Biochemist: The target is a helix-turn-helix XRE-family like protein: MEKYNYFLSVFIANVRNFKNLTQKKFGQKIDKSEIAIRKYESGKTKIPFSVLFLIIKIFELNIFEVKRLLDYVLFQVFIFPNETNQEIRFTHSEIKECYLLFANDLTKIFNANINVENLENIYFKTDLMNIFKNELFQYLSALLSTKNLTISDFTPDEINPLIDSILNIFNQKIEILIKYKKSNIISEI

The starting design is a 63-residue minibinder: SERRILLNLVKGLKRILRRVKPKYREEAKRLLRELDEIEKRGVDTEEGIPSIFSIGERVAKLQ

Predicted starting complex, target first:
């Protein structure tokens, strides 16, 4: 996936900057030329799994460091969609797919089960909940309209607790379903 | 360290803020001053990092 390759290109640049290295010195550590590193960080050159493996192993990145660097990737790909040389725009579902693909790669590298929730940052989760909250407001507005009412006919103190309660219940129920589904899959293996 | 990454984020945010539509010019000036204060106090502090993320969300709305 070309968007996943761009996602990886930003991650690689973040590792390099985290280690305070030039592209030349970074390449020297993993036996790659400065030009190769420049091409990888452009996002236009396919980044092999072996390169990602070498970066994580040689720079001895643990899962907590990887998670922090991923927080910056999310910020960069979401906030800077209009940067020069950036034609790529990410939807929230595409970012989640990139996290799933990255979790699979990390599982291979760390030889351990890496799940999406260990990699998700608080910004991404908050943003999804805000999107769902906005959709719920839109649905509520439509429902009230069928009854000749609007949201503005209610105070924020009446509406906000209802919305927050629905969001909390939804999150609790979906987490239970996810855990149940994962448990049944593991049992059948 | 995270410092270089954070400085690059601030630089990118400032670039966007200098190119906003005229109707956002006053808010952009405020955000630029907030970024300058963060740079003076330190971008990699307990206060600086959340402030940069918060400014990022506000900048996204100006695009």
């Amino acid at each position: 996936m070309e968007k996943y390759n761009y996602f990886l290109s930003v991650f690689i640049a973040n590792v390099r900057n985290f280690k305070n290295l030039t592209q030349k010195k970074f390449g020297q550590k993993i036996d790659k030329s400065e030009i190769a590193i420049r091409k990888y960080e452009s996002g236009k050159t396919k980044i092999p799994f072996s390169v990602l493996f070498l970066i994580i192993k040689i720079f001895e990145l643990n899962i907590f460091e990887v998670k922090r660097l991923l927080d910056y990737v999310l910020f960069q790909v979401f906030i800077f969609p209009n940067e020069t040389n950036q034609e790529i725009r990410f939807t929230h579902s595409e970012i989640k797919e990139c996290y799933l693909l990255f979790a699979n790669d990390l599982t291979k590298i760390f030889n351990a089960n890496i799940n999406v929730e260990n990699l998700e940052n608080i910004y991404f989760k908050t943003d999804l909940m805000n999107i769902f909250k906005n959709e719920l407001f839109q649905y509520l507005s439509a429902l009230l309209s069928t009854k000749n009412l609007t949201i503005s006919d209610f105070t924020p103190d009446e509406i906000n607790p209802l919305i927050d309660s629905i969001l909390n219940i939804f999150n609790q129920k979906i987490e239970i379903l996810i855990k149940y589904k994962k448990s049944n899959i593991i049992s059948e293996i | 360290s995270e410092r270089r990454i954070l400085l690059n984020l601030v630089k990118g945010l400032k670039r966007i803020l200098r190119r906003v539509k005229p109707k956002y010019r006053e808010e952009a000036k405020r955000l630029l001053r907030e970024l300058d204060e963060i740079e003076k106090r330190g971008v990699d502090t307990e206060e600086g990092i959340p402030s940069i993320f918060s400014i990022g969300e506000r900048v996204a709305k100006l695009q």

How does it sit?

Structural biologist: All structures and binding effects here are computed, not measured. The binder's first helix lays Ile5, Leu6, Leu9, Leu13 and Ile16 along an aromatic surface formed by target Phe18, Tyr72, Phe75 and Phe80. Binder Glu2 and Arg15 form salt bridges, and the third helix brings Ile52 and Phe53 against target Phe75.

Biochemist: What does the binder mutation p.Glu2Leu do?

Structural biologist: Glu2 rests against target Phe18, pairs with Arg68 and hydrogen-bonds to Tyr72. With leucine, predicted affinity falls sharply. No reliable pose emerges, plausibly because leucine can make neither polar interaction.

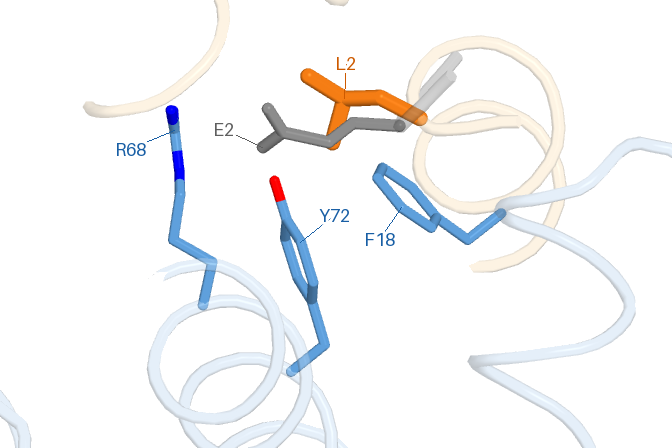
The p.Glu2Leu site, with the old side chain gray, the new one orange, and target Phe18, Arg68 and Tyr72 blue. Here and below, any dashes link polar atoms that lie close in one sampled model; the description keeps to bonds found in a majority of the models.

Biochemist: And p.Glu2Gln/p.Glu57Leu?

Structural biologist: This neutralizes the partner of target Arg68 and replaces Glu57, which grazes target Ile79 from the third helix. Predicted affinity decreases greatly, and placement is uncertain. Glutamine can hydrogen-bond but lacks the charge, a likely cause, though the mutations aren't separated.

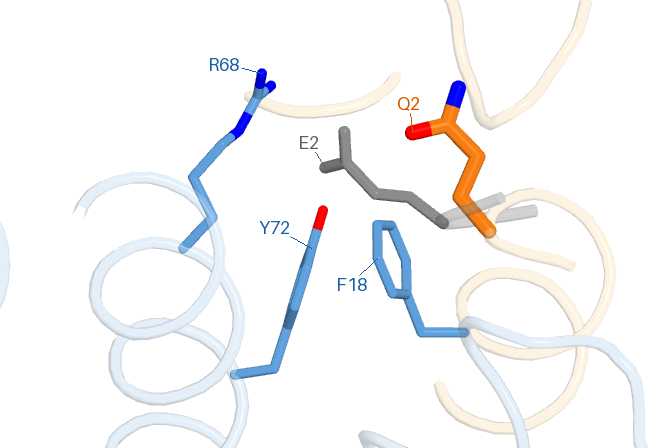
Mutation p.Glu2Gln beside target Phe18, Arg68 and Tyr72.

Biochemist: What about p.Gln63Glu, at the binder's C-terminus?

Structural biologist: Gln63 hydrogen-bonds to the backbone of target Ile79. The change is computed to be unfavorable, with no dependable pose. Glutamate lacks the amide donor that this bond may need.

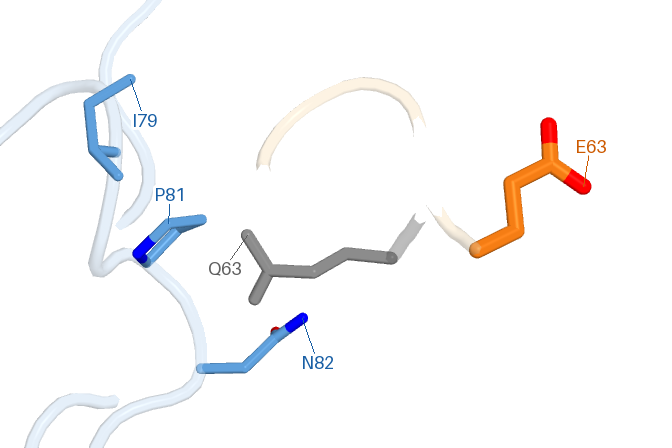
Mutation p.Gln63Glu near target Ile79, Pro81 and Asn82.

Biochemist: How does p.Leu13Val fare?

Structural biologist: Leu13 lies against target Phe75 and Phe80. Predicted affinity falls steeply, leaving the binding mode unresolved. Shorter and less suited to helices, valine may fail to reach those rings.

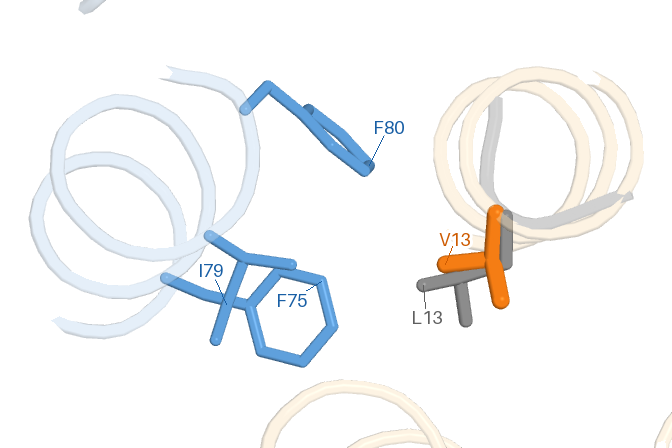
Mutation p.Leu13Val with target Phe75, Ile79 and Phe80.

Biochemist: What happens with p.Glu2Phe/p.Ile5His?

Structural biologist: Along with the partner of target Arg68, this replaces Ile5, which nestles among target Asn14, Asn17, Phe18 and Tyr72. The pair is computed to be strongly unfavorable and cannot be placed reliably. Losing the salt bridge, burying a polar ring, or both could be responsible.

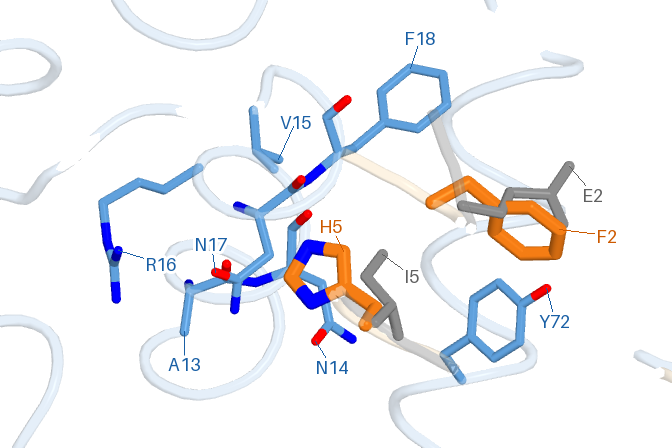
Mutations p.Glu2Phe/p.Ile5His amid target residues including Asn14, Asn17, Phe18 and Tyr72.

Biochemist: And p.Leu9Gln/p.Arg15Lys?

Structural biologist: Leu9 contacts target Tyr72, Phe75, Gln76 and Phe80, while binder Arg15 pairs with target Glu83. Predicted affinity decreases sharply, without a settled pose. Since lysine keeps the charge, I suspect the polar glutamine among aromatic rings, but it isn't tested alone.

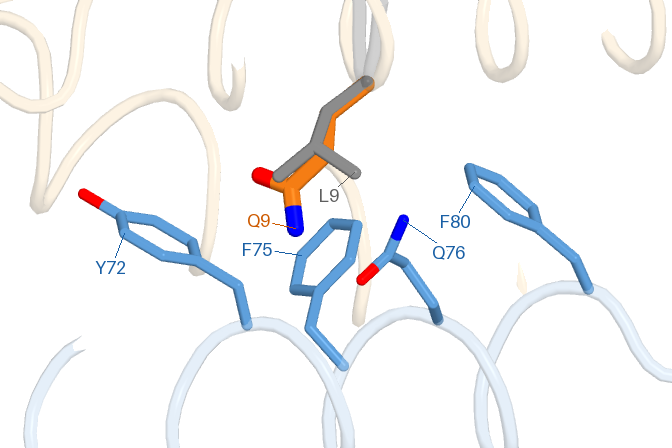
Mutation p.Leu9Gln among target Tyr72, Phe75, Gln76 and Phe80.

Biochemist: What of p.Ile5Glu/p.Glu57Ile?

Structural biologist: Ile5 sits against target Phe18 and Tyr72, whereas binder Glu57 only brushes target Ile79. Predicted affinity falls a long way, and no trustworthy complex results. Burying a carboxylate at position 5 is probably costly, although either mutation could contribute.

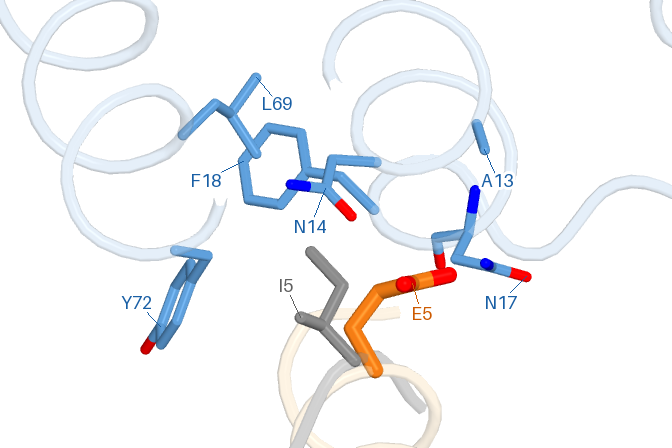
Mutation p.Ile5Glu near target Asn14, Asn17, Phe18 and Tyr72.

Biochemist: And p.Glu2Ile alone?

Structural biologist: It replaces the glutamate linking target Arg68 and Tyr72, and is computed to be highly unfavorable. The pose is uncertain; as with leucine, hydrophobic bulk seems no substitute for those polar bonds.

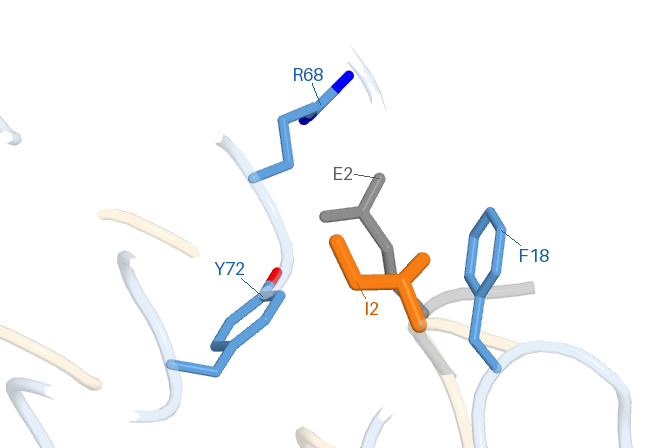
Mutation p.Glu2Ile facing target Phe18, Arg68 and Tyr72.

Biochemist: What does p.Pro50Ala do?

Structural biologist: Pro50, in the third helix, has no consistent target contact. Predicted affinity increases, and this variant becomes the working design. Ala50 makes no lasting contact either, but binder Glu46 gains a salt bridge to target Arg68. Alanine restores a backbone hydrogen-bond donor, which may regularize the helix and position Glu46.

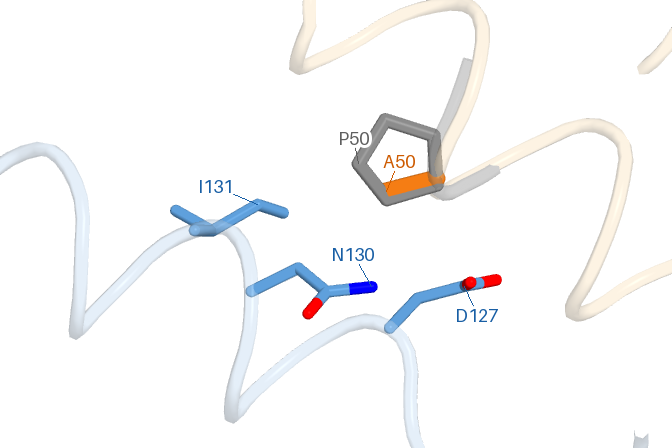
Mutation p.Pro50Ala with target Asp127, Asn130 and Ile131.

Biochemist: On that background, what about p.Leu6Ile/p.Ala60Lys?

Structural biologist: Leu6 leans on target Tyr72, and Ala60, in the binder's third helix, hardly reaches target Ile79. Predicted affinity decreases. Ile6 still meets Tyr72, and Lys60 hydrogen-bonds to the backbone of target Phe78, so the contacts don't explain the decline.

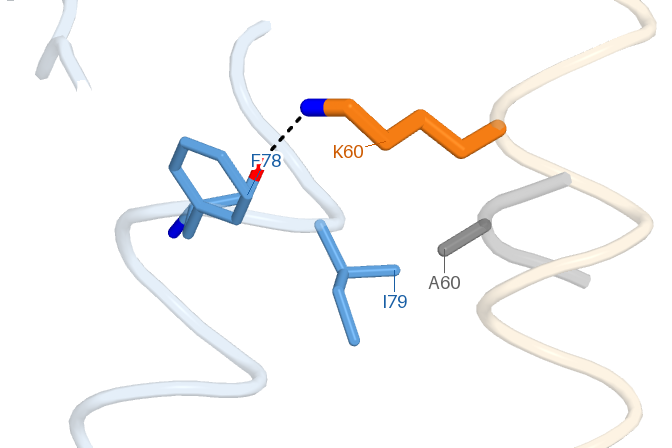
Mutation p.Ala60Lys beside target Phe78 and Ile79.

Biochemist: And p.Glu2Arg/p.Gln63Ile?

Structural biologist: The original residues engage target Arg68 and the Ile79 backbone, respectively. Predicted affinity falls drastically, with no convincing pose. The new arginine probably repels Arg68, and isoleucine's side chain cannot hydrogen-bond, so both ends may suffer.

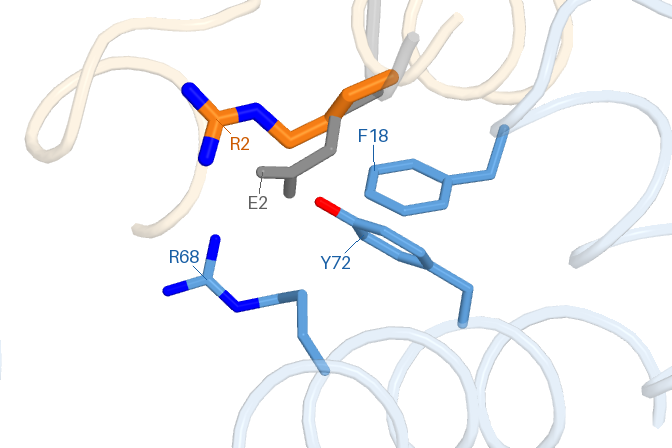
Mutation p.Glu2Arg near target Phe18, Arg68 and Tyr72.

Biochemist: How about p.Leu9Ile/p.Ala60Lys?

Structural biologist: Leu9 sits among target Tyr72, Phe75, Gln76 and Phe80; binder Ala60 skims target Ile79. Predicted affinity rises, and both mutations join the working design. Ile9 keeps those neighbors, while Lys60 bonds to the target's Phe78 backbone and lies along Phe78 and Ile79, despite nearby target Arg89. Binder Ile52 loses contact with target Phe75, and binder Phe53 with target Asp71. Lysine's added contacts may help, but it also appeared in the unfavorable pairing with Ile6, so neither mutation earns sole credit.

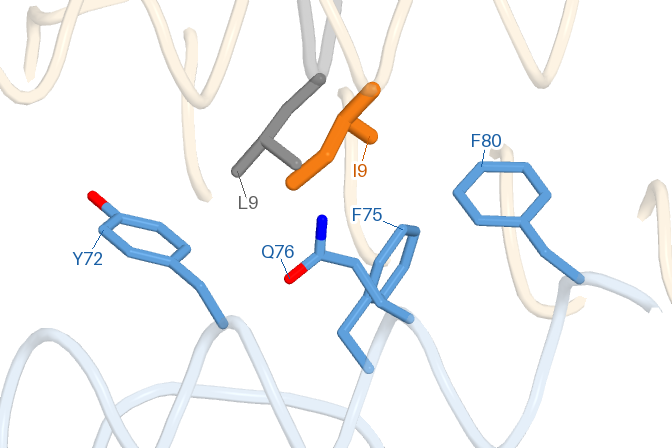
Mutation p.Leu9Ile among target Tyr72, Phe75, Gln76 and Phe80.

Biochemist: What comes of p.Ile9Ser/p.Phe53Lys?

Structural biologist: Both original residues touch target Tyr72 and Phe75, from different helices. Predicted affinity decreases greatly. Ser9 retains only Phe75, and Lys53 scarcely reaches target Asp71 and Phe75. The likely cost is lost hydrophobic cover over the rings.

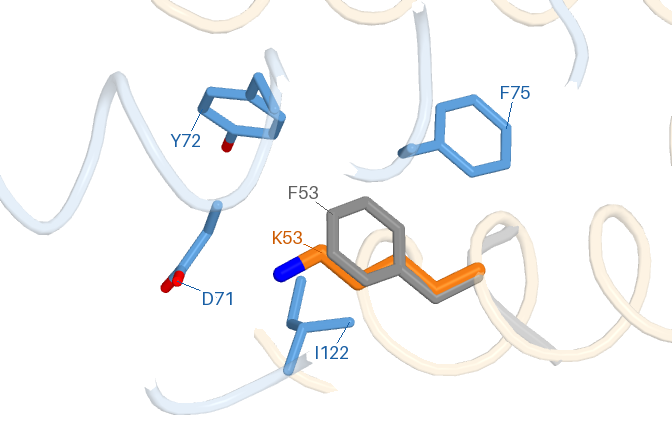
Mutation p.Phe53Lys with target Asp71, Tyr72, Phe75 and Ile122.

Biochemist: And p.Glu57Tyr?

Structural biologist: Glu57 now makes glancing contact with target Ile79 and Phe124. The mutation is computed to be favorable and enters the working design. Tyr57 settles against target Phe78; a ring probably suits this nonpolar patch better than a carboxylate does.

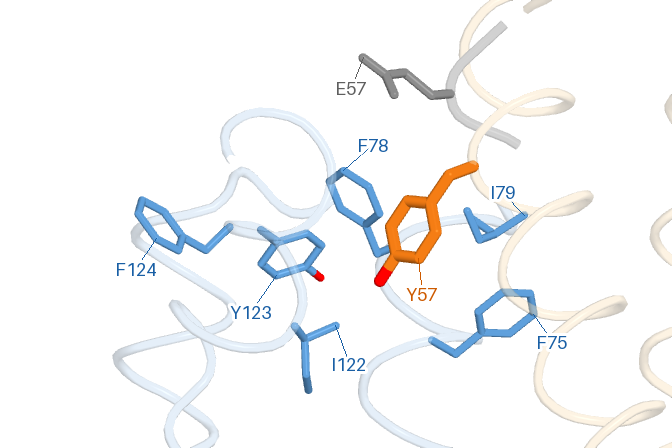
Mutation p.Glu57Tyr amid target residues including Phe78, Ile79 and Phe124.

Biochemist: What about p.Arg4Leu/p.Tyr57His?

Structural biologist: Arg4, in the first helix, contacts target Asn17 and Asn20, and binder Tyr57 contacts target Phe78. Predicted affinity is essentially unchanged, so the working design stays. Leu4 keeps both neighbors, His57 has no persistent contact, and binder Ser1 loses its backbone hydrogen bonds to those asparagines. The contacts don't show what offsets these losses.

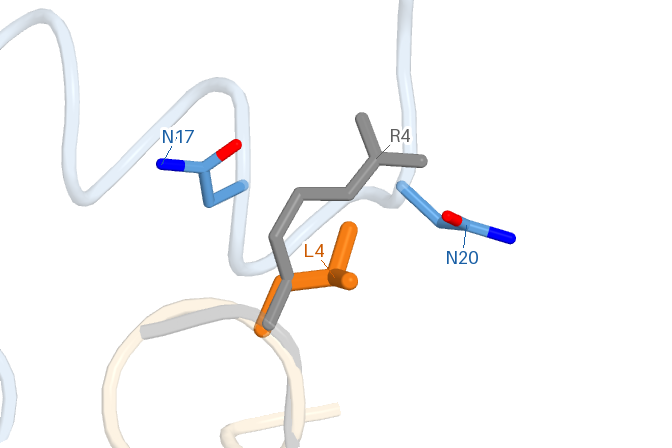
Mutation p.Arg4Leu beside target Asn17 and Asn20.

Biochemist: How does p.Glu2Met compare?

Structural biologist: Glu2 still engages target Phe18, Arg68 and Tyr72. Predicted affinity falls steeply, and the binder has no clear placement. Methionine is flexible, but presumably cannot replace the carboxylate's bonds.

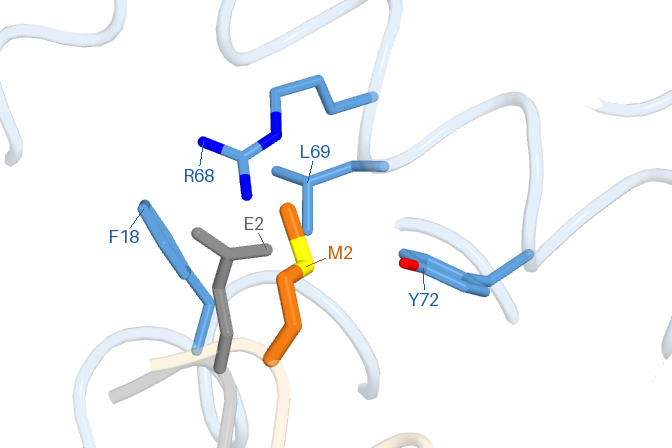
Mutation p.Glu2Met near target Phe18, Arg68, Leu69 and Tyr72.

Biochemist: And p.Lys60Gln?

Structural biologist: Lys60 touches target Phe78 and bonds to its backbone, close to the target's positive Arg89. With glutamine, predicted affinity decreases. Gln60 keeps the packing but loses the hydrogen bond, suggesting that the bond outweighs any charge repulsion.

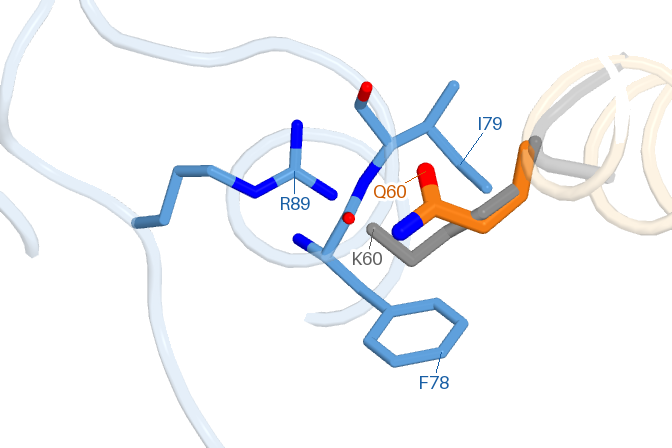
Mutation p.Lys60Gln with target Phe78, Ile79 and Arg89.

Biochemist: What does p.Ile38Val/p.Tyr57Lys do?

Structural biologist: Ile38, in the second helix, has no regular target contact, while Tyr57 rests on target Phe78. The pair is computed to be unfavorable. Val38 remains off the interface, and Lys57 merely grazes target Ile79 and Tyr123. Lost ring packing is a plausible cause, though valine might also alter the binder's own packing.

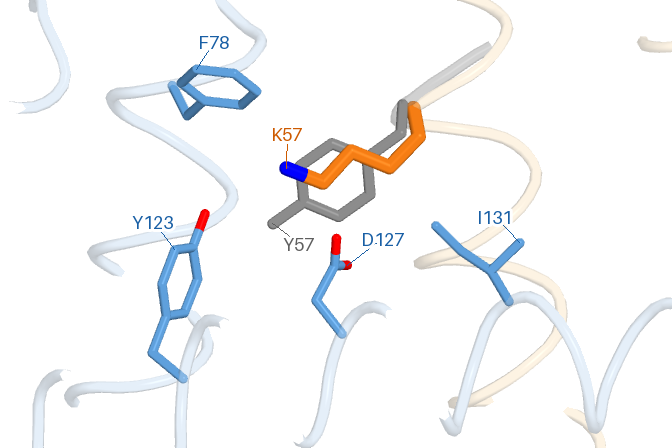
Mutation p.Tyr57Lys near target Phe78, Tyr123, Asp127 and Ile131.

Biochemist: Which design comes out best overall?

Structural biologist: The one carrying p.Leu9Ile/p.Pro50Ala/p.Glu57Tyr/p.Ala60Lys. Its predicted affinity is far above the starting design's, and its interface is modelled with confidence.

Its sequence is: SERRILLNIVKGLKRILRRVKPKYREEAKRLLRELDEIEKRGVDTEEGIASIFSIGYRVKKLQ

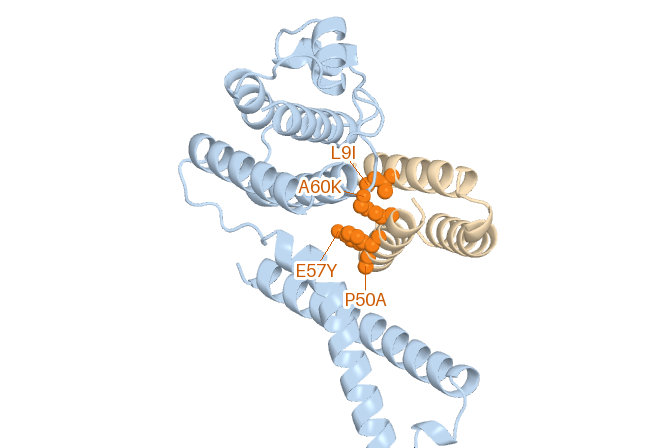
The whole final complex, with the target pale blue, the binder pale orange, and side chains that differ from the start as orange spheres.

Biochemist: So what does this target want from a binder?

Structural biologist: The predictions favor glutamate at binder position 2, joining target Arg68 and Tyr72. They favor substantial hydrophobic side chains at binder positions 5, 9, 13 and 53, covering target Phe18, Tyr72, Phe75 and Phe80, although only position 13 is changed alone. Around target Phe78 and Ile79, they favor the binder's Tyr57 for ring packing and its Lys60 and Gln63 for backbone hydrogen bonds. Alanine is preferred to proline at binder position 50, perhaps for helix geometry.

They argue against removing or reversing the charge of binder Glu2, shortening Leu13, making position 63 acidic, or putting polar side chains where the binder's hydrophobic face meets the target's rings.